Nanobody mutations at a loop and strands of a bacterial peptidase

A lysine on a short loop, with glutamates close by on either side, marks this site on the target, a peptidase from Enterobacterales (possibly one domain of it).

Target sequence: MPFRTVIKWLHRLTTLALLIMVIGFAWLNHQPNPRESDKLLRTYKISNSVWLYMTANDQGGATVPTIYRYYLSHALKGKDADIVQQLSTKSPVLEGTGSISEARINEKGEVAITYSGKVFSLHENVSDLRFTIKP

Starting nanobody: QVQLVESGGGLVQAGGSLRLSCAASGFTFEPIAAAWYRQAPGKEREWVAAIIQETGSTKYADSVKGRFTISRDNAKNTVYLQMNSLKPEDTAVYYCYVLGLRSYWGQGTQVTVSA

Co-folded model of the target and the binder:
């Protein structure tokens, strides 16, 4: 075989090996969004067009606390797993250990949410909602 | 991008009428509720009226009950405030408010009621 043919095959093999390594690296680093495995616990109807969804993390062992996430969204379709997957790409409005006792539209046309429990985070636009937080 | 544009403000004599309009654009979802607020010079912004889109239920501040009517036209994506029997005390900048997944505010329209 001519020397240029050997170099050409060596280059092809090297390129293939690098491509396999890139594919393997991408596959190993492709991790599902952790929230995709969350469970849908409750839904709250605010209106026909706007819903509040409650999820719980399912990543916990004895050392990982249960975290509830609350999402404000249009009505989502599908099975619970489909809904959770759609929610996993959104920012929750509230994360914590507590629960919502009331979610409705008040007489002034504001969404009013009564929450009891610890709050770990609120969405930066929490002023778009009227929260009453009780211990 | 969501935009609310108020119109219909102006100067009117006491006892007169005006109809404010709030045209909504850029919505990708149906609003939950709409309202009007007003702010007189040197005063805090106050709630005037609200309408719930799903039920059509309306509520009014005591100072405007019987004189103002809030309504909507879903086909035009527009909220109205009919203001009758206007008083000099009604002079303010009127703001449209729409609630969806977020709250949205208009830029305001001036209403001036002369004695």
């Amino acid at each position: 075989m001519p020397f240029r043919t050997v170099i050409k095959w060596l280059h092809r093999l090297t390129t293939l090996a690098l491509l396999i390594m890139v594919i393997g690296f991408a596959w190993l680093n492709h991790q599902p969004n952790p929230r995709e495995s969350d469970k849908l616990l409750r839904t709250y109807k605010i209106s026909n067009s706007v819903w509040l969804y409650m999820t719980a993390n399912d990543q916990g062992g004895a050392t990982v606390p249960t975290i509830y996430r609350y999402y404000l969204s249009h009505a989502l379709k599908g099975k619970d797993a489909d809904i959770v997957q759609q929610l996993s790409t959104k920012s929750p409005v509230l994360e914590g250990t507590g629960s919502i006792s009331e979610a409705r539209i008040n007489e002034k046309g504001e969404v009013a949410i009564t929450y009891s429990g610890k709050v770990f985070s609120l969405h930066e636009n929490v002023s778009d909602l009227r929260f009453t937080i009780k211990p | 991008q969501v935009q609310l544009v108020e119109s219909g403000g102006g100067l009117v004599q006491a006892g007169g009428s005006l109809r404010l309009s709030c045209a909504a654009s850029g919505f990708t979802f149906e609003p939950i509720a709409a309202a009007w607020y007003r702010q007189a010079p040197g005063k805090e912004r106050e709630w005037v009226a609200a309408i719930i889109q799903e039920t059509g239920s309306t509520k009014y501040a005591d100072s405007v009950k019987g004189r103002f009517t809030i309504s909507r036209d879903n086909a035009k994506n527009t909220v109205y405030l009919q203001m009758n029997s206007l008083k000099p005390e009604d002079t303010a900048v009127y703001y449209c408010y729409v609630l969806g997944l977020r709250s949205y505010w208009g830029q305001g329209t001036q209403v001036t009621v002369s004695a």

Every structure and outcome here is computed, with nothing measured in a lab. Numbering runs sequentially along each chain, not by an antibody scheme, and residues belong to the binder unless called the target's. Each variant is compared with the parent sequence, the best design so far.

1. Does A35D improve, impair or maintain binding? Prediction: It likely impairs binding severely. Ala35 in CDR1 only grazes target Lys108, and with aspartate the nanobody cannot be placed reliably. A nearby lysine might seem to invite an acid, but a charge may be costly to bury here.

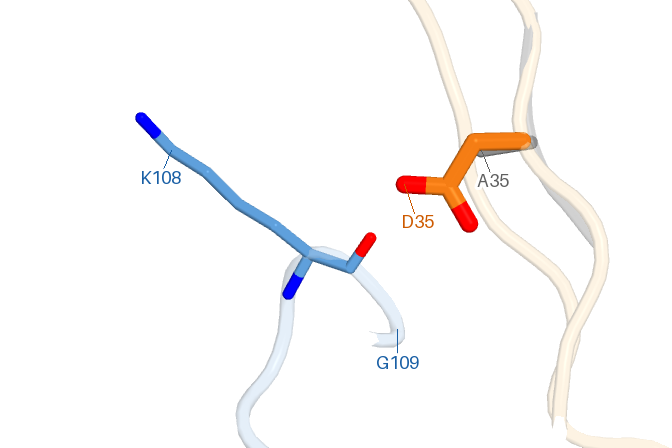
A35D near target Lys108 and Gly109, overlaid on the parent's pose, with the old side chain gray, the new one orange and target residues blue. In every panel, a dashed line is a polar contact in that particular model; only those that persist from model to model count as bonds in the text.

2. Do I32L, L101N and S103L improve complementarity with the target? Prediction: No, binding worsens greatly. In the parent, CDR1 Ile32 rests against target Ser47, Val50 and Ile105. In CDR3, Leu101 meets target Val50 and Ser73, and Ser103 hydrogen-bonds to target Asp128. No dependable complex emerges. Reshaping one nonpolar contact, making another polar or removing the hydroxyl could each be responsible.

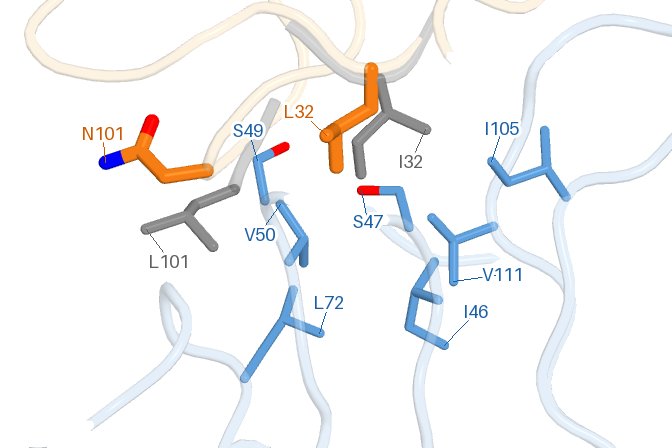
I32L and L101N, overlaid on the parent's pose, near target Ser47, Val50, Leu72 and Ile105.

3. Would you keep or drop the variant with A50G, I52R and Y97K? Prediction: Either way; binding hardly shifts, so the parent stays. In CDR2, Gly50 gives up alanine's contact with target Lys108, while Arg52 lies against target Ile105 as isoleucine does, plausibly through its hydrocarbon stem. In CDR3, Lys97 remains marginal like the tyrosine it replaces, and Leu99 loses touch with target Val111.

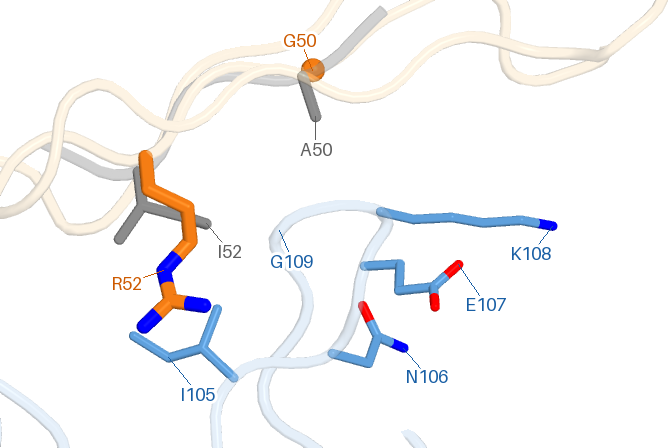
I52R and A50G beside the target stretch from Ile105 to Gly109.

4. If the budget covers only variants that improve binding, does S103T qualify? Prediction: It doesn't; binding is about flat. Threonine preserves the hydroxyl and its hydrogen bond to target Asp128 and adds packing there, while Tyr97 gains a bond to the backbone of target Gly109. These extra contacts bring no clear benefit, and Ser103 stays.

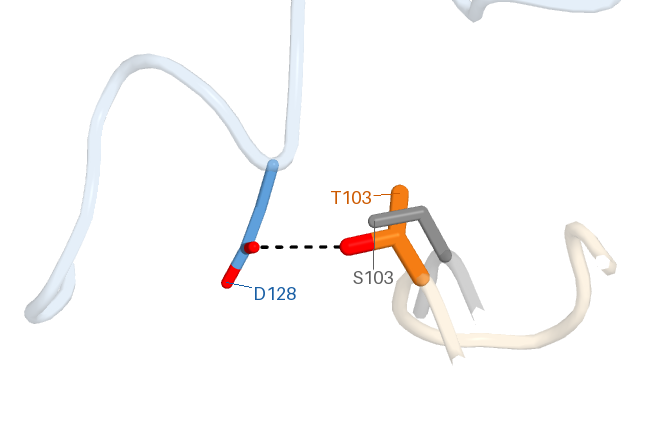
S103T beside target Asp128.

5. Can you order I52G without worrying about losing binding? Prediction: No, binding likely drops sharply. Glycine removes the side chain that covers target Ile105, leaving the binding mode uncertain. Since arginine is tolerated in variant 3, position 52 appears to need enough carbon chain to reach that nonpolar surface.

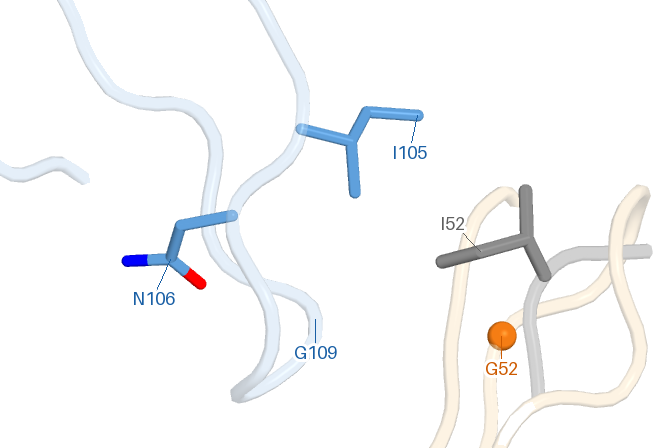
I52G near target Ile105, Asn106 and Gly109.

6. Do A50H, E54Q and K59Y improve, impair or maintain binding? Prediction: They likely impair it badly. In the parent's CDR2, Ala50 sits against target Lys108, Glu54 hydrogen-bonds to the side chain and backbone of target Asn48, and Lys59 lies along target Glu107. The variant finds no convincing placement. Histidine may crowd the loop, although the lost charges could also matter.

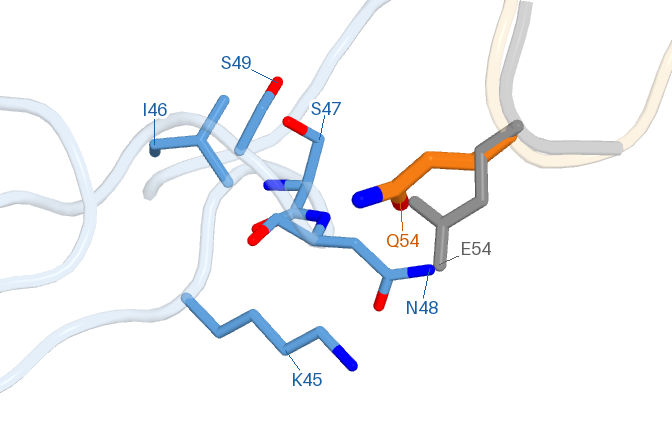
E54Q, overlaid on the parent's pose, near target Lys45, Ser47 and Asn48.

7. Do P31T, K59L and G100R make the interface more complementary? Prediction: No, binding is much worse. Before mutation, CDR1 Pro31 has no lasting target contact, Lys59 meets target Glu107, and CDR3 Gly100 skims target Val50. Afterward, the docking is unreliable. Replacing proline and glycine may reshape the loops, and leucine removes a positive charge beside an acid, but these effects cannot be separated.

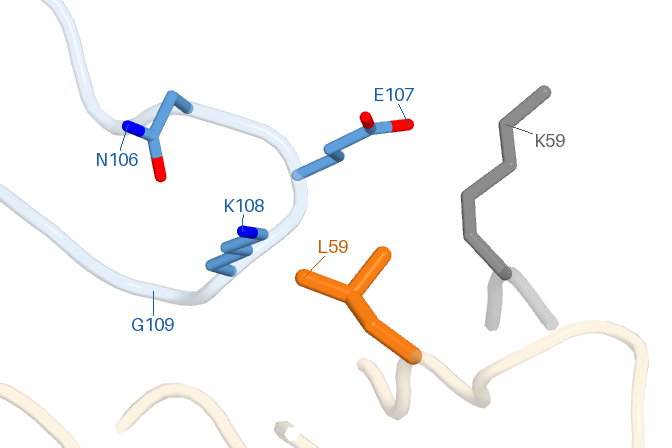
K59L near target Asn106, Glu107 and Lys108.

8. Would you keep or drop the variant with L101R and R102K? Prediction: Drop it; binding suffers. The parent's Leu101 contacts target Val50 and Ser73, and its CDR3 neighbor Arg102 forms a salt bridge with target Asp128. The new contacts are too uncertain to read. Lysine conserves the charge, so placing arginine against a nonpolar valine is the likelier problem.

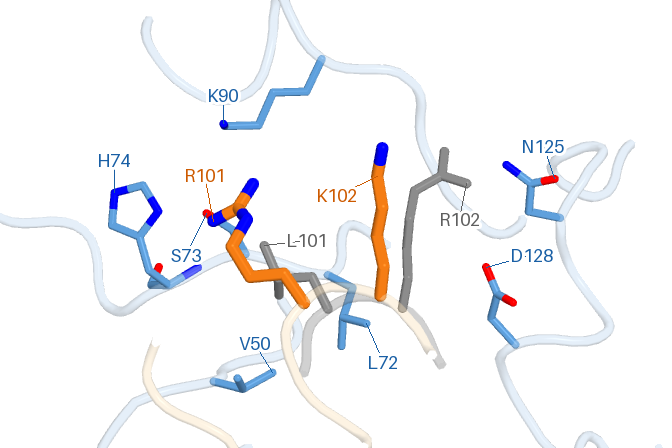
L101R and R102K, overlaid on the parent's pose, near target Val50, Ser73 and Asp128.

9. With funds only for improved binders, does the set E54S, L99V and R102N qualify? Prediction: It doesn't; binding goes down. In the parent, Glu54 bonds to target Asn48, Leu99 nestles against target Glu110 and Val111, and Arg102 pairs with target Asp128. Each replacement is shorter and may fall short of its partner, though there is no trustworthy structure to confirm this.

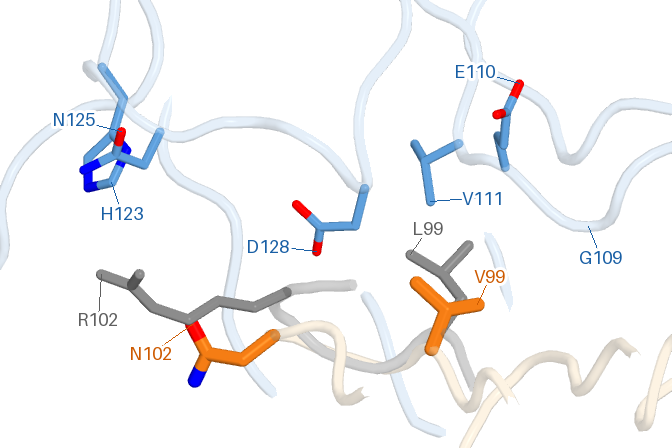
L99V and R102N near target Glu110, Val111 and Asp128.

10. Can you order A50G, R102Q and S103H together without risking binding? Prediction: No, binding likely falls steeply. Ala50 normally touches target Lys108, while Arg102 and Ser103 both hold target Asp128. The variant has no well-defined fit. Because Gly50 is tolerated in variant 3, suspicion falls on changing both partners of the aspartate.

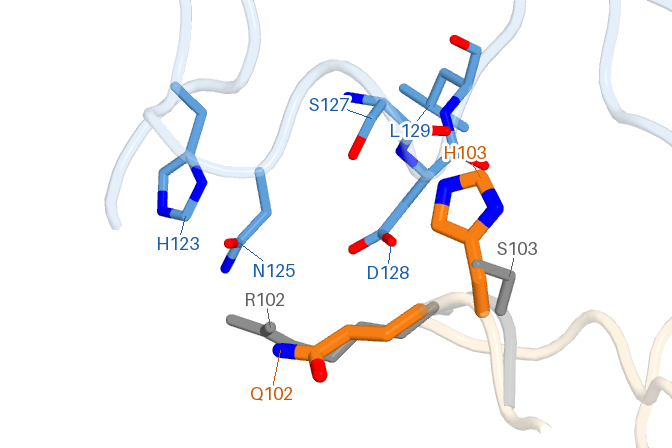
S103H and R102Q, overlaid on the parent's pose, near target Asn125, Ser127 and Asp128.

11. Do F29Y, K59R and R102K improve, impair or maintain binding? Prediction: They likely improve it, and all three enter the parent sequence. CDR1 Phe29 has no persistent target contact, whereas Tyr29 packs against target His74 and hydrogen-bonds to it. Arg59 stays against target Glu107, and Lys102 lets go of target Asp128. Elsewhere, Glu54 gains a salt bridge to target Lys45, and Ser103 a backbone hydrogen bond to target Asp128. The tyrosine hydroxyl is a plausible contributor, but it is not tested alone.

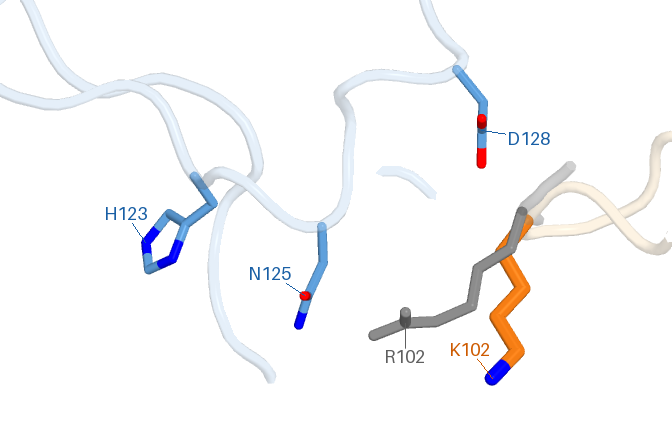
R102K near target His123, Asn125 and Asp128.

12. Do Q53F and G100L improve the fit to the target? Prediction: Yes, binding improves, and both are carried forward. Position 53 in CDR2 makes no steady contact with either side chain. Where Gly100 merely brushes target Val50, Leu100 rests on target His74, and Leu101 joins it there. Covering that ring may outweigh the loss of Tyr29's hydrogen bond and Ser103's backbone bond, although Phe53 could help indirectly.

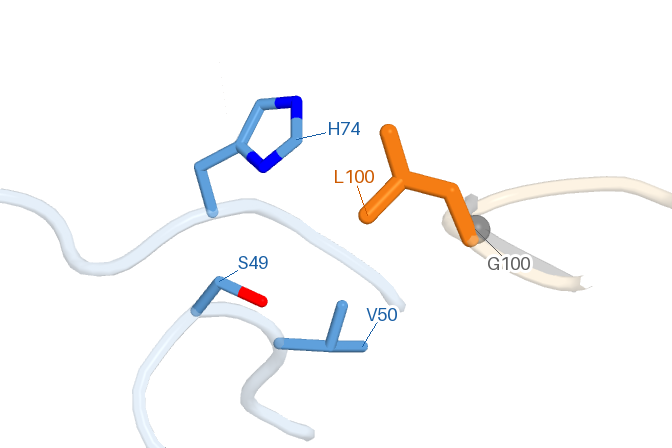
G100L near target Ser49, Val50 and His74.

13. Would you keep or drop the variant with Y29T and A50Y? Prediction: Drop it; binding suffers heavily. The parent sets Tyr29 against target His74 and Ala50 against target Lys108, while the variant settles into no credible complex. Threonine may be too short and tyrosine too bulky, the latter echoing His50 in variant 6.

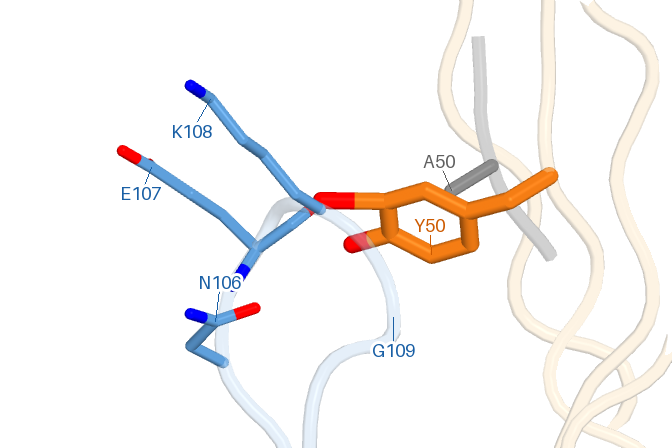
A50Y beside target Glu107, Lys108 and Gly109.

14. Does Y97R earn a place in a budget reserved for better binders? Prediction: It qualifies; binding goes up, and Arg97 joins the parent sequence. Tyr97 only skirts target Gly109, Glu110 and Asp128, but arginine hydrogen-bonds to the backbone of target Lys108 and Gly109. Its guanidinium group probably suits neighboring carbonyl oxygens. Lysine forms no such bonds in variant 3, albeit in a different background, so charge alone may not suffice.

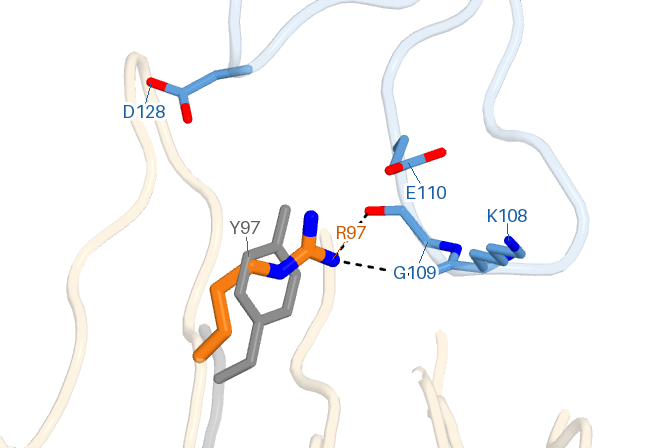
Y97R near target Lys108, Gly109, Glu110 and Asp128.

15. Can you order Y29R without fear of weaker binding? Prediction: No, binding likely drops, so tyrosine stays. In this parent, Tyr29 again both hydrogen-bonds to and packs against target His74, and arginine does the same. These local contacts do not explain the drop. It may instead reflect Glu54 losing its salt bridge to target Lys45 and its bond to the backbone of target Asn48.

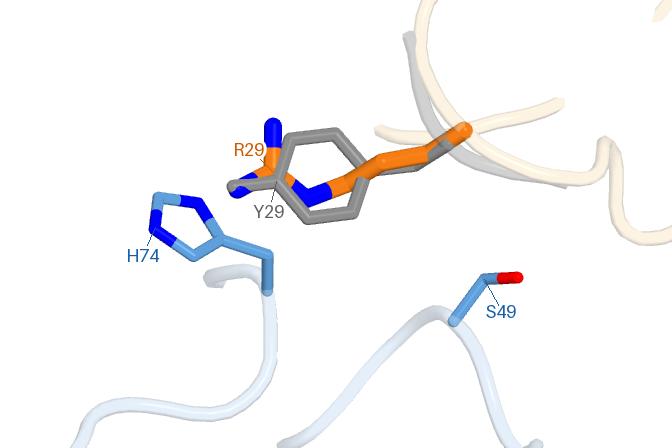
Y29R near target Ser49 and His74.

The best design is variant 14, which carries F29Y, Q53F, K59R, Y97R, G100L and R102K. It is predicted to bind far better than the start, with moderate confidence in the modelled interface.

Final sequence: QVQLVESGGGLVQAGGSLRLSCAASGFTYEPIAAAWYRQAPGKEREWVAAIIFETGSTRYADSVKGRFTISRDNAKNTVYLQMNSLKPEDTAVYYCRVLLLKSYWGQGTQVTVSA

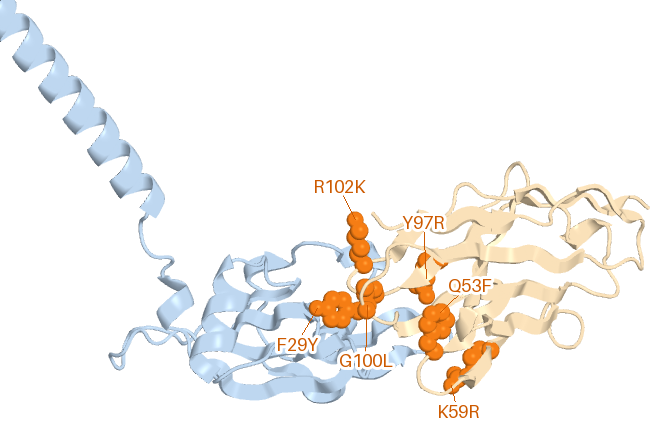
The whole final complex, with the target pale blue, the binder pale orange and side chains that differ from the start as orange spheres.

The predictions favor a close fit around the target stretch from Ile105 to Glu110. That means a side chain at 52 long enough to cover target Ile105, a small residue at 50 beside target Lys108, a basic one at 59 along target Glu107, and arginine at 97 to bond with the backbone. Ala33, framework Trp47 and Leu99 complete this packing.

Elsewhere, they favor nonpolar Ile32 and Leu101 against target Val50, tyrosine at 29 for target His74, glutamate at 54 for target Lys45 and Asn48, and serine or threonine at 103 for target Asp128. The backbone of Glu30 bonds to target Ser49. Phe53 and Leu100 are favored as a pair, though neither is a main contact in the final model, and the salt bridge from 102 appears dispensable.

The clearest things to avoid are aspartate at 35, glycine at 52 and arginine at 29. Bulky rings at 50, polar residues at 101 and large replacements for the hydroxyl side chain at 103 also look unfavorable, though that evidence comes only from combined mutations.